Interviewer: The target is an Rrf2 family transcriptional regulator from Halobacteriovoraceae, and the stretch shown may be only one domain of it. Target sequence: MKKNSRTSVAIHSVLHLSMMDRPVTSEELGQCQNTNPVMIRRILGDLKKAEIVDSEKGHGGGWILLKSPKAITFQDIFMALNDSLLPSPIELDEGENCLIMKEICSTMDEFLDEAEILLAKKLSKITIQSLINQIPKTN
The binder is a nanobody of 116 residues, numbered straight along the chain rather than by an antibody scheme. Starting design: QVQLQESGGGLVQPGGSLRLSCAASGDVSSINLMGWYRQSPGKQRELVATINSLGMALHVYSVKGRFTISRENAKNAWYLQMNSLKPEDTGVYYCHAIRYNAEESWGQGTQVTVSS

The predicted pose of the binder on its target:
Amino acid sequence: MKKNSRTSVAIHSVLHLSMMDRPVTSEELGQCQNTNPVMIRRILGDLKKAEIVDSEKGHGGGWILLKSPKAITFQDIFMALNDSLLPSPIELDEGENCLIMKEICSTMDEFLDEAEILLAKKLSKITIQSLINQIPKTN
Amino acid sequence: QVQLQESGGGLVQPGGSLRLSCAASGDVSSINLMGWYRQSPGKQRELVATINSLGMALHVYSVKGRFTISRENAKNAWYLQMNSLKPEDTGVYYCHAIRYNAEESWGQGTQVTVSS
């Protein structure tokens, strides 16, 4: 099986929070996804900075949603994590002394930026609520 | 229902600047993604920039570094700051909104002309 990406973990966590009437701890979210609670806290910290979630302290505390699942899109989550939708095609390294290689990387990044904005528009049409609607109800 | 009205277009010399405004009315809280499109003479309408409800913006390659989309929540308005304008930027600029229910709304457009 492929490892969970940051975006996959974030979407799963937001979905989990949307289905609970209470705060959910990083440990609980991590166990459901088989993911380290430290990783969960880092990812949800990014979502907190974007005001998608918040944390409650104390007994019975944990993470909560700040927005309705109808108002949270895949695009919102992806942008909040500050991750590229497309992998960086070329990662510059110590060989960056070559001006030709730097020009190639710059050119490729520019074209991929246009592709990313189009993909982001498509992702803006997928809400967390639409995922909830696709989940078979238990009992 | 959301209604959009653009303003701020006009005639400008190459290298100049304009600021387009888009005023939204109606069910503004339902707006998920806002954008600017432009239609050059003889071409199809094309996306220029978007900004989501969290204020995070994306710009297409041809305008990156020259144009900036922004949002002012208190006024239910957003803007396209256009700097270093080129003749190729000439066209009709449309404000666009996508609501959370996926419905789209368009403004009537504002003309931008870049010529000496």
What does the site on the target look like?

Designer: It is mostly helical surface. Target lysines K67, K70, K121 and K125 supply positive charge, and D109, E110, D113 and E116 supply negative charge. Between them lie greasier spots such as M79, A80, I117 and A120. Every structure and every outcome we discuss is computed by a model, not measured, so real binding remains unknown.

Interviewer: The first round takes the binder's Y100, in CDR3, and makes the edit Y100E. Does that raise, lower or preserve binding?

Designer: In the starting design, Y100 lies against A71 and T73 of the target. The edit is predicted to raise binding, and by a large margin, so Y100E becomes the current lead. E100 now contacts K70 and forms a salt bridge with it. The binder's N32 also shifts, hydrogen-bonding to the backbone of K70 instead of S124. The likely reason is charge: an acid suits a lysine better than a neutral tyrosine does.

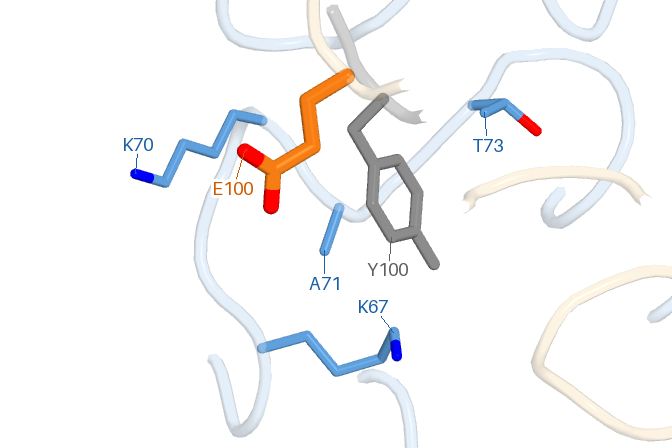
Y100E on the binder, with the old side chain in gray, the new one in orange and target residues K67, K70, A71 and T73 in blue. In every panel, a dashed line is a polar contact in that particular model; only those that persist from model to model count as bonds in the text.

Interviewer: The next round is in CDR2, with the edit S53N. Is that a better or a worse binder?

Designer: S53 makes only slight contact with the target, near K67, A71 and D76. The prediction is neither: the variant stays comparable, and the current lead stands. N53 has just a faint contact with A71. Swapping one small polar side chain for another probably matters little where so little is touched.

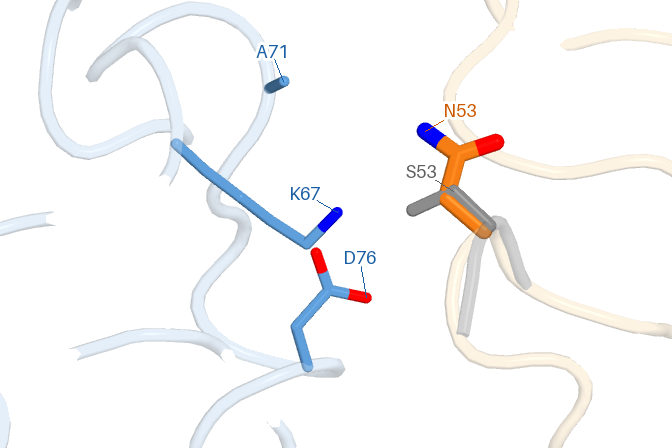
S53N on the binder, shown with target residues K67, A71 and D76.

Interviewer: Now CDR1, with the edit N32Y. Would binding suffer?

Designer: In the current lead, N32 hydrogen-bonds to the backbone of K70 and rests on T73. Yes, binding is predicted to suffer, so N32Y is dropped. Y32 keeps both contacts and adds T127, but the binder's E100 loses its packing against K70. The bulkier aromatic ring may disturb that neighbor.

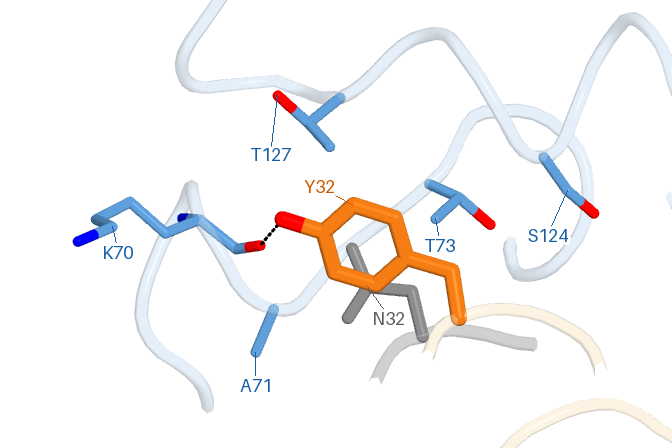
N32Y on the binder, shown with target residues K70, A71, T73, S124 and T127.

Interviewer: The following round makes the edit T50K, at the start of CDR2. How would binding shift?

Designer: T50 only grazes I117. Binding is expected to weaken greatly, and the current lead stays as it is. The model doesn't place K50 with confidence, so there are no new contacts to read. A long, charged side chain is plausibly a poor match for the greasy I117.

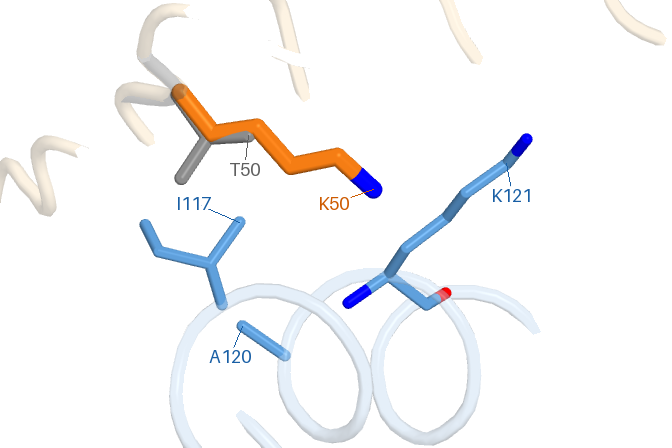
T50K laid onto the earlier design's pose, shown with target residues I117, A120 and K121.

Interviewer: Staying in CDR2, the next edit is H59A. Does the binder hold on any differently?

Designer: H59 has a marginal contact with I117. Yes, the binder is predicted to hold on better, and H59A joins Y100E in the current lead. A59 touches I117 just as lightly, but two binder neighbors gain contacts: T50 with I117, and Y61 with D109. Perhaps the smaller side chain gives them room, though the contacts don't prove it.

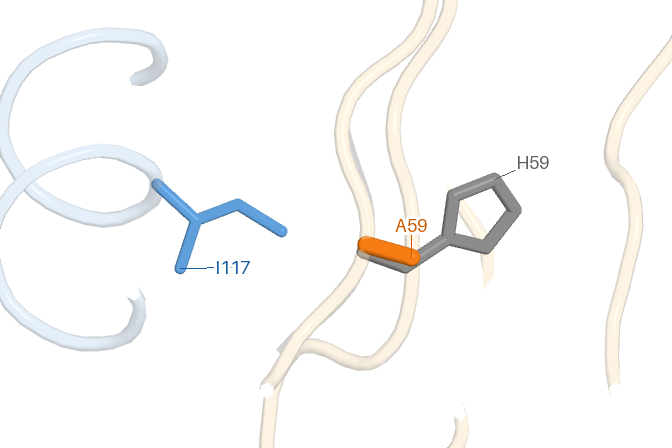
H59A on the binder, shown with target residue I117.

Interviewer: This round pairs two CDR2 edits, L54N/L58I. Do they raise, lower or preserve binding?

Designer: L54 rests against I52, K67 and D76, while L58 covers M79, E116 and I117. Together the edits are predicted to lower binding sharply, and neither is kept. N54 gains hydrogen bonds to K67 and to the backbone of A50, and S53 gains one to K67. I58 keeps E116 and I117 but loses M79. The new polar contacts apparently don't make up for lost greasy ones, and the round can't say which edit does the harm.

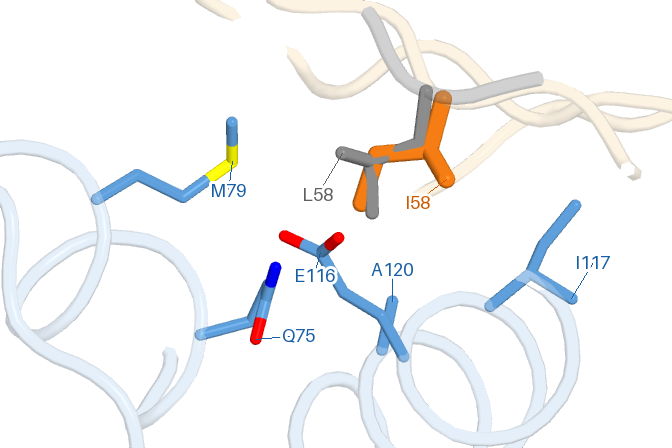
The L58I part of the paired edit, shown with target residues Q75, M79, E116, I117 and A120.

Interviewer: Position 58 again, now with L58R alone. Better or worse binder?

Designer: The leucine has the same three partners, M79, E116 and I117. The variant is predicted to be a far worse binder, so L58 stays. R58 does form a salt bridge with E116, but contact with M79 goes. Elsewhere, T50 loses I117 and Y61 loses a hydrogen bond to S106. One new charge pair seems a poor trade for a greasy side chain here.

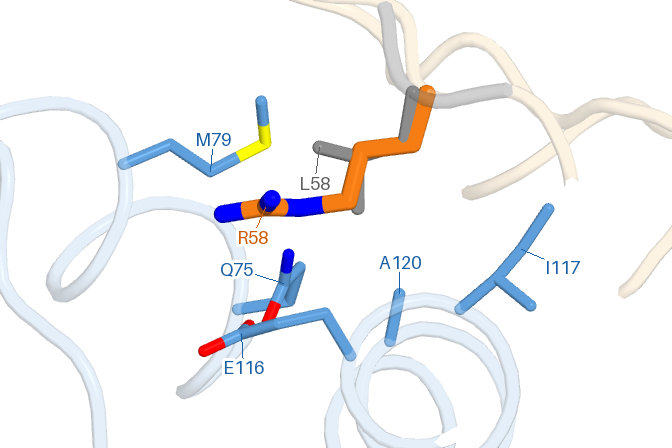
L58R on the binder, shown with target residues Q75, M79, E116, I117 and A120.

Interviewer: The next round joins CDR1 and CDR3 edits, N32A/I98V. Would binding suffer?

Designer: N32 holds the backbone of K70 and touches T73, and I98 lies on K121 and K125. Yes, binding is predicted to suffer badly, and both edits are discarded. Neither new side chain is placed with confidence. Alanine can't make the hydrogen bond that asparagine's side chain makes, which may contribute, but the pair isn't separated.

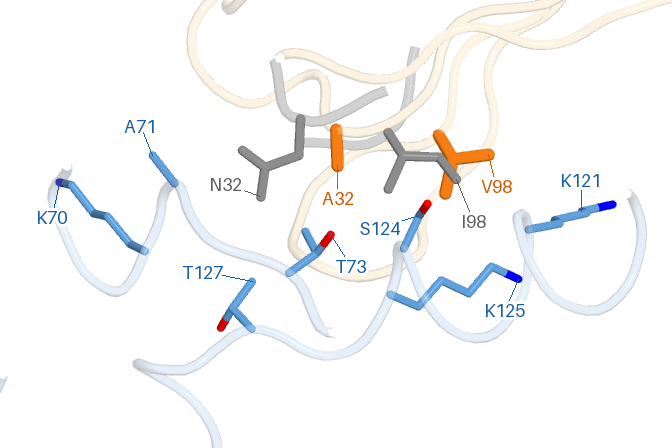
N32A/I98V on the binder, shown with target residues K70, A71, T73, K121, S124, K125 and T127.

Interviewer: Another CDR1 and CDR3 pair: L33F/R99L. How would binding shift?

Designer: L33 rests on S124, and R99 has no steady contact with the target. Binding is predicted to strengthen, and both edits enter the current lead beside Y100E and H59A. F33 now reaches Q75, A120 and K121 as well as S124, and the binder's N52 gains a hydrogen bond to Q75. L99 still touches nothing steadily. The larger aromatic ring offers more surface, a likely help, though R99L may matter too.

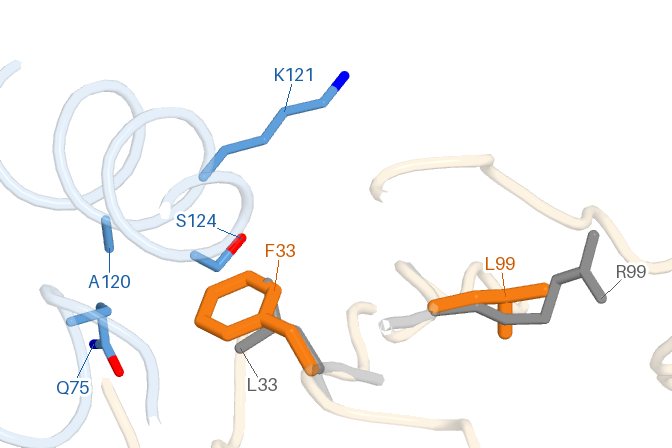
L33F/R99L on the binder, shown with target residues Q75, A120, K121 and S124.

Interviewer: Back to position 32, with N32D. Does the binder hold on any differently?

Designer: N32 now touches A71 as well as T73, and keeps its hydrogen bond to the backbone of K70. Yes, the binder is predicted to lose much of its hold, so N32 remains. D32 has no reliable placement. Since aspartate is close to asparagine in size, the added negative charge is the likelier problem.

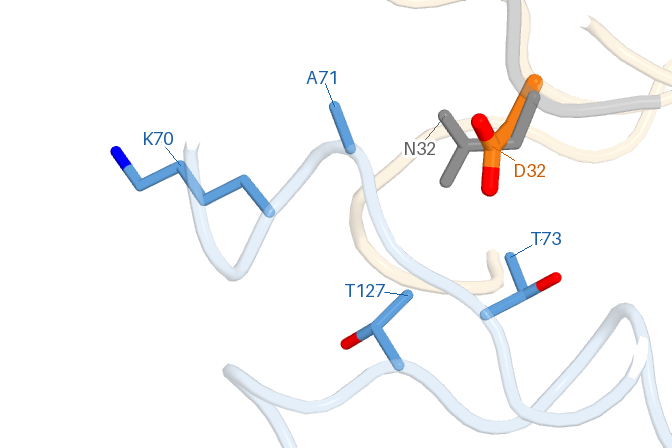
N32D on the binder, shown with target residues K70, A71, T73 and T127.

Interviewer: N32Y returns, this time on the newer lead. Does it raise, lower or preserve binding?

Designer: The asparagine's contacts are those just described. The edit is predicted to lower binding, now by a wide margin, and it is dropped again. Y32 still hydrogen-bonds to the backbone of K70 and touches K70, T73 and T127. But E100 loses both its packing and its salt bridge with K70. As before, the tyrosine's bulk may be upsetting its neighbor.

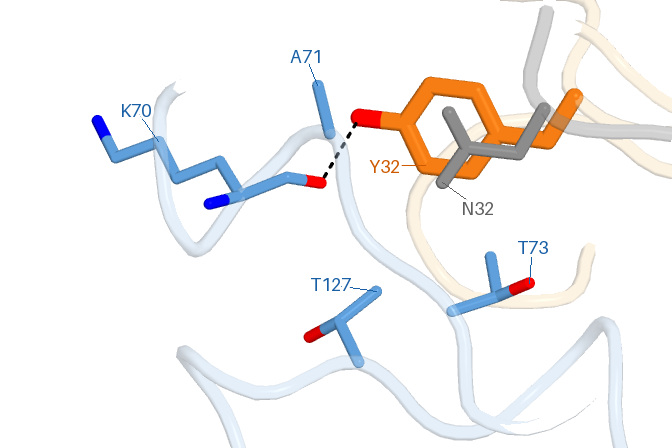
N32Y on the newer lead, shown with target residues K70, A71, T73 and T127.

Interviewer: The next round combines two CDR2 edits, M56F/L58R. Better or worse binder?

Designer: M56 covers M79 and A80, and L58 still sits on M79, E116 and I117. The pair is predicted to make a worse binder, and the current lead is unchanged. F56 keeps both of its partners. R58 pairs with E116 and keeps M79 but gives up I117, while F33 and N52 both lose Q75. Charge in a greasy spot is again a plausible cause, though M56F isn't tested alone.

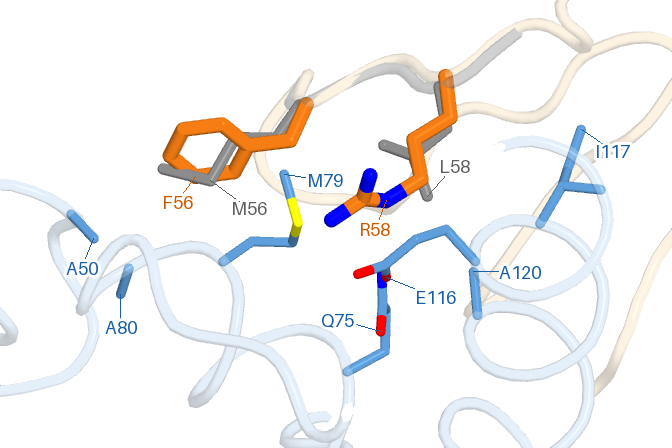
M56F/L58R on the binder, shown with target residues A50, Q75, M79, A80, E116, I117 and A120.

Interviewer: Over to CDR3, with I98N/E104L. Would binding suffer?

Designer: I98 lies against K121, S124 and K125, and E104 forms salt bridges with K121 and K125. Yes, binding is predicted to suffer heavily, and neither edit is kept. N98 hydrogen-bonds to the backbone of K121 and still touches K125, but L104 has no steady contact. The E100 salt bridge with K70 goes too. Leucine can't offer the charge that glutamate gives those lysines, a likely part of the loss.

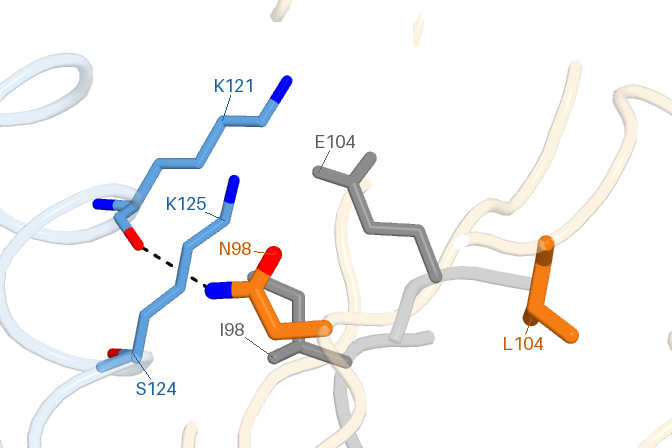
I98N/E104L on the binder, shown with target residues K121, S124 and K125.

Interviewer: N32D comes back with a CDR3 partner, as N32D/A102Y. How would binding shift?

Designer: N32 keeps its contacts with K70, A71 and T73, and A102 rests on K125. Binding is expected to weaken greatly, so both edits are left out. Neither new side chain is confidently placed. N32D alone already carries a large predicted loss, so this round says little about A102Y.

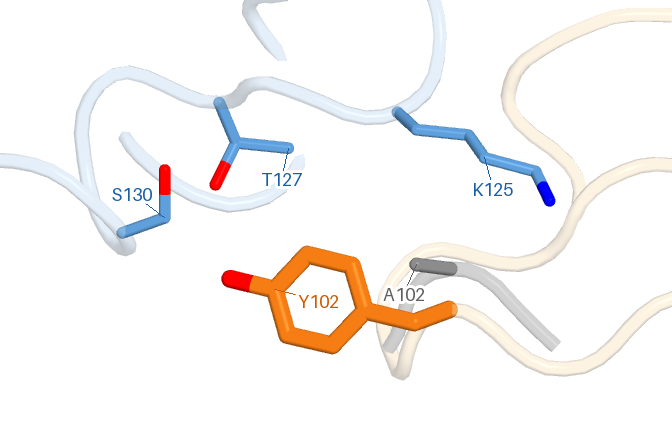
The A102Y part of the paired edit, laid onto the earlier design's pose with target residues K125, T127 and S130.

Interviewer: And the CDR3 pair L99D/E104D?

Designer: L99 has no steady contact, while E104 bridges to K121 and K125. The binder isn't predicted to hold on any differently, so the current lead stands. D99 still touches nothing steadily, and D104 keeps only the salt bridge with K125. Aspartate has glutamate's charge on a shorter side chain, which may explain both the lost reach and the retained binding.

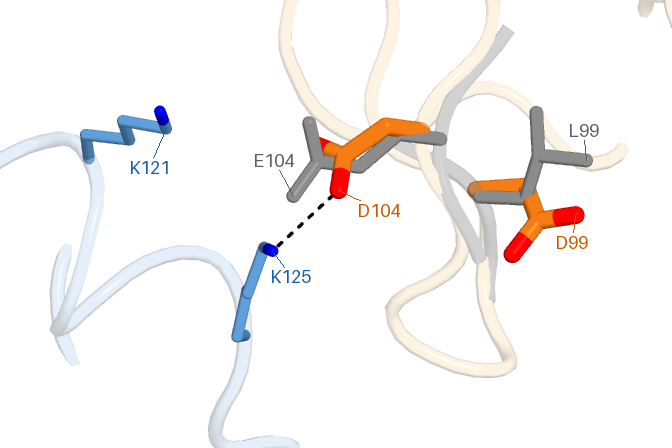
L99D/E104D on the binder, shown with target residues K121 and K125.

Interviewer: So which design comes out on top?

Designer: The one carrying Y100E, H59A, L33F and R99L, predicted to be far better than the start. Final design: QVQLQESGGGLVQPGGSLRLSCAASGDVSSINFMGWYRQSPGKQRELVATINSLGMALAVYSVKGRFTISRENAKNAWYLQMNSLKPEDTGVYYCHAILENAEESWGQGTQVTVSS

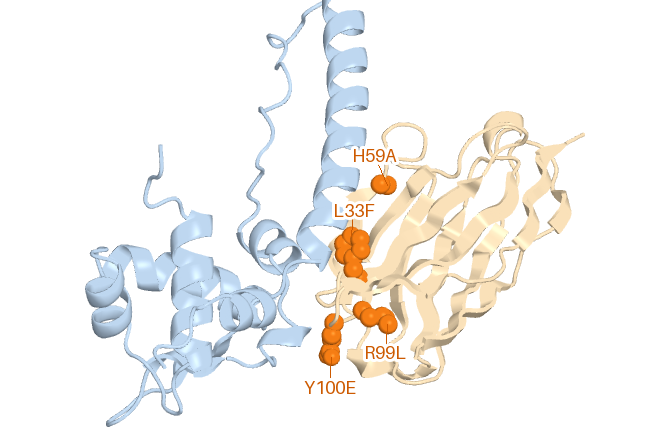
The whole final complex, with the target in pale blue, the binder in pale orange and the side chains that differ from the start as orange spheres.

Interviewer: What does this target want from a binder?

Designer: The predictions favor acids facing the lysines: E100 for K70, and E104 for K121 and K125. Aspartate may serve at 104, though it is tried only alongside L99D. They favor the reverse at K64, which forms a salt bridge with the target's D113.

In the middle, they favor greasy side chains: L54, M56 and L58 around M79 and I117, I98 by K121 and K125, and probably a broad aromatic at F33. Position 32 favors a small, neutral, polar asparagine. Alanine at 59 looks helpful, and 53 looks tolerant.

What they advise against is arginine at 58, even with E116 in reach; lysine at 50; and tyrosine or aspartate at 32. Doubt remains over L54N, L58I, N32A, I98V, I98N, E104L, M56F and A102Y, because each appears only in a pair.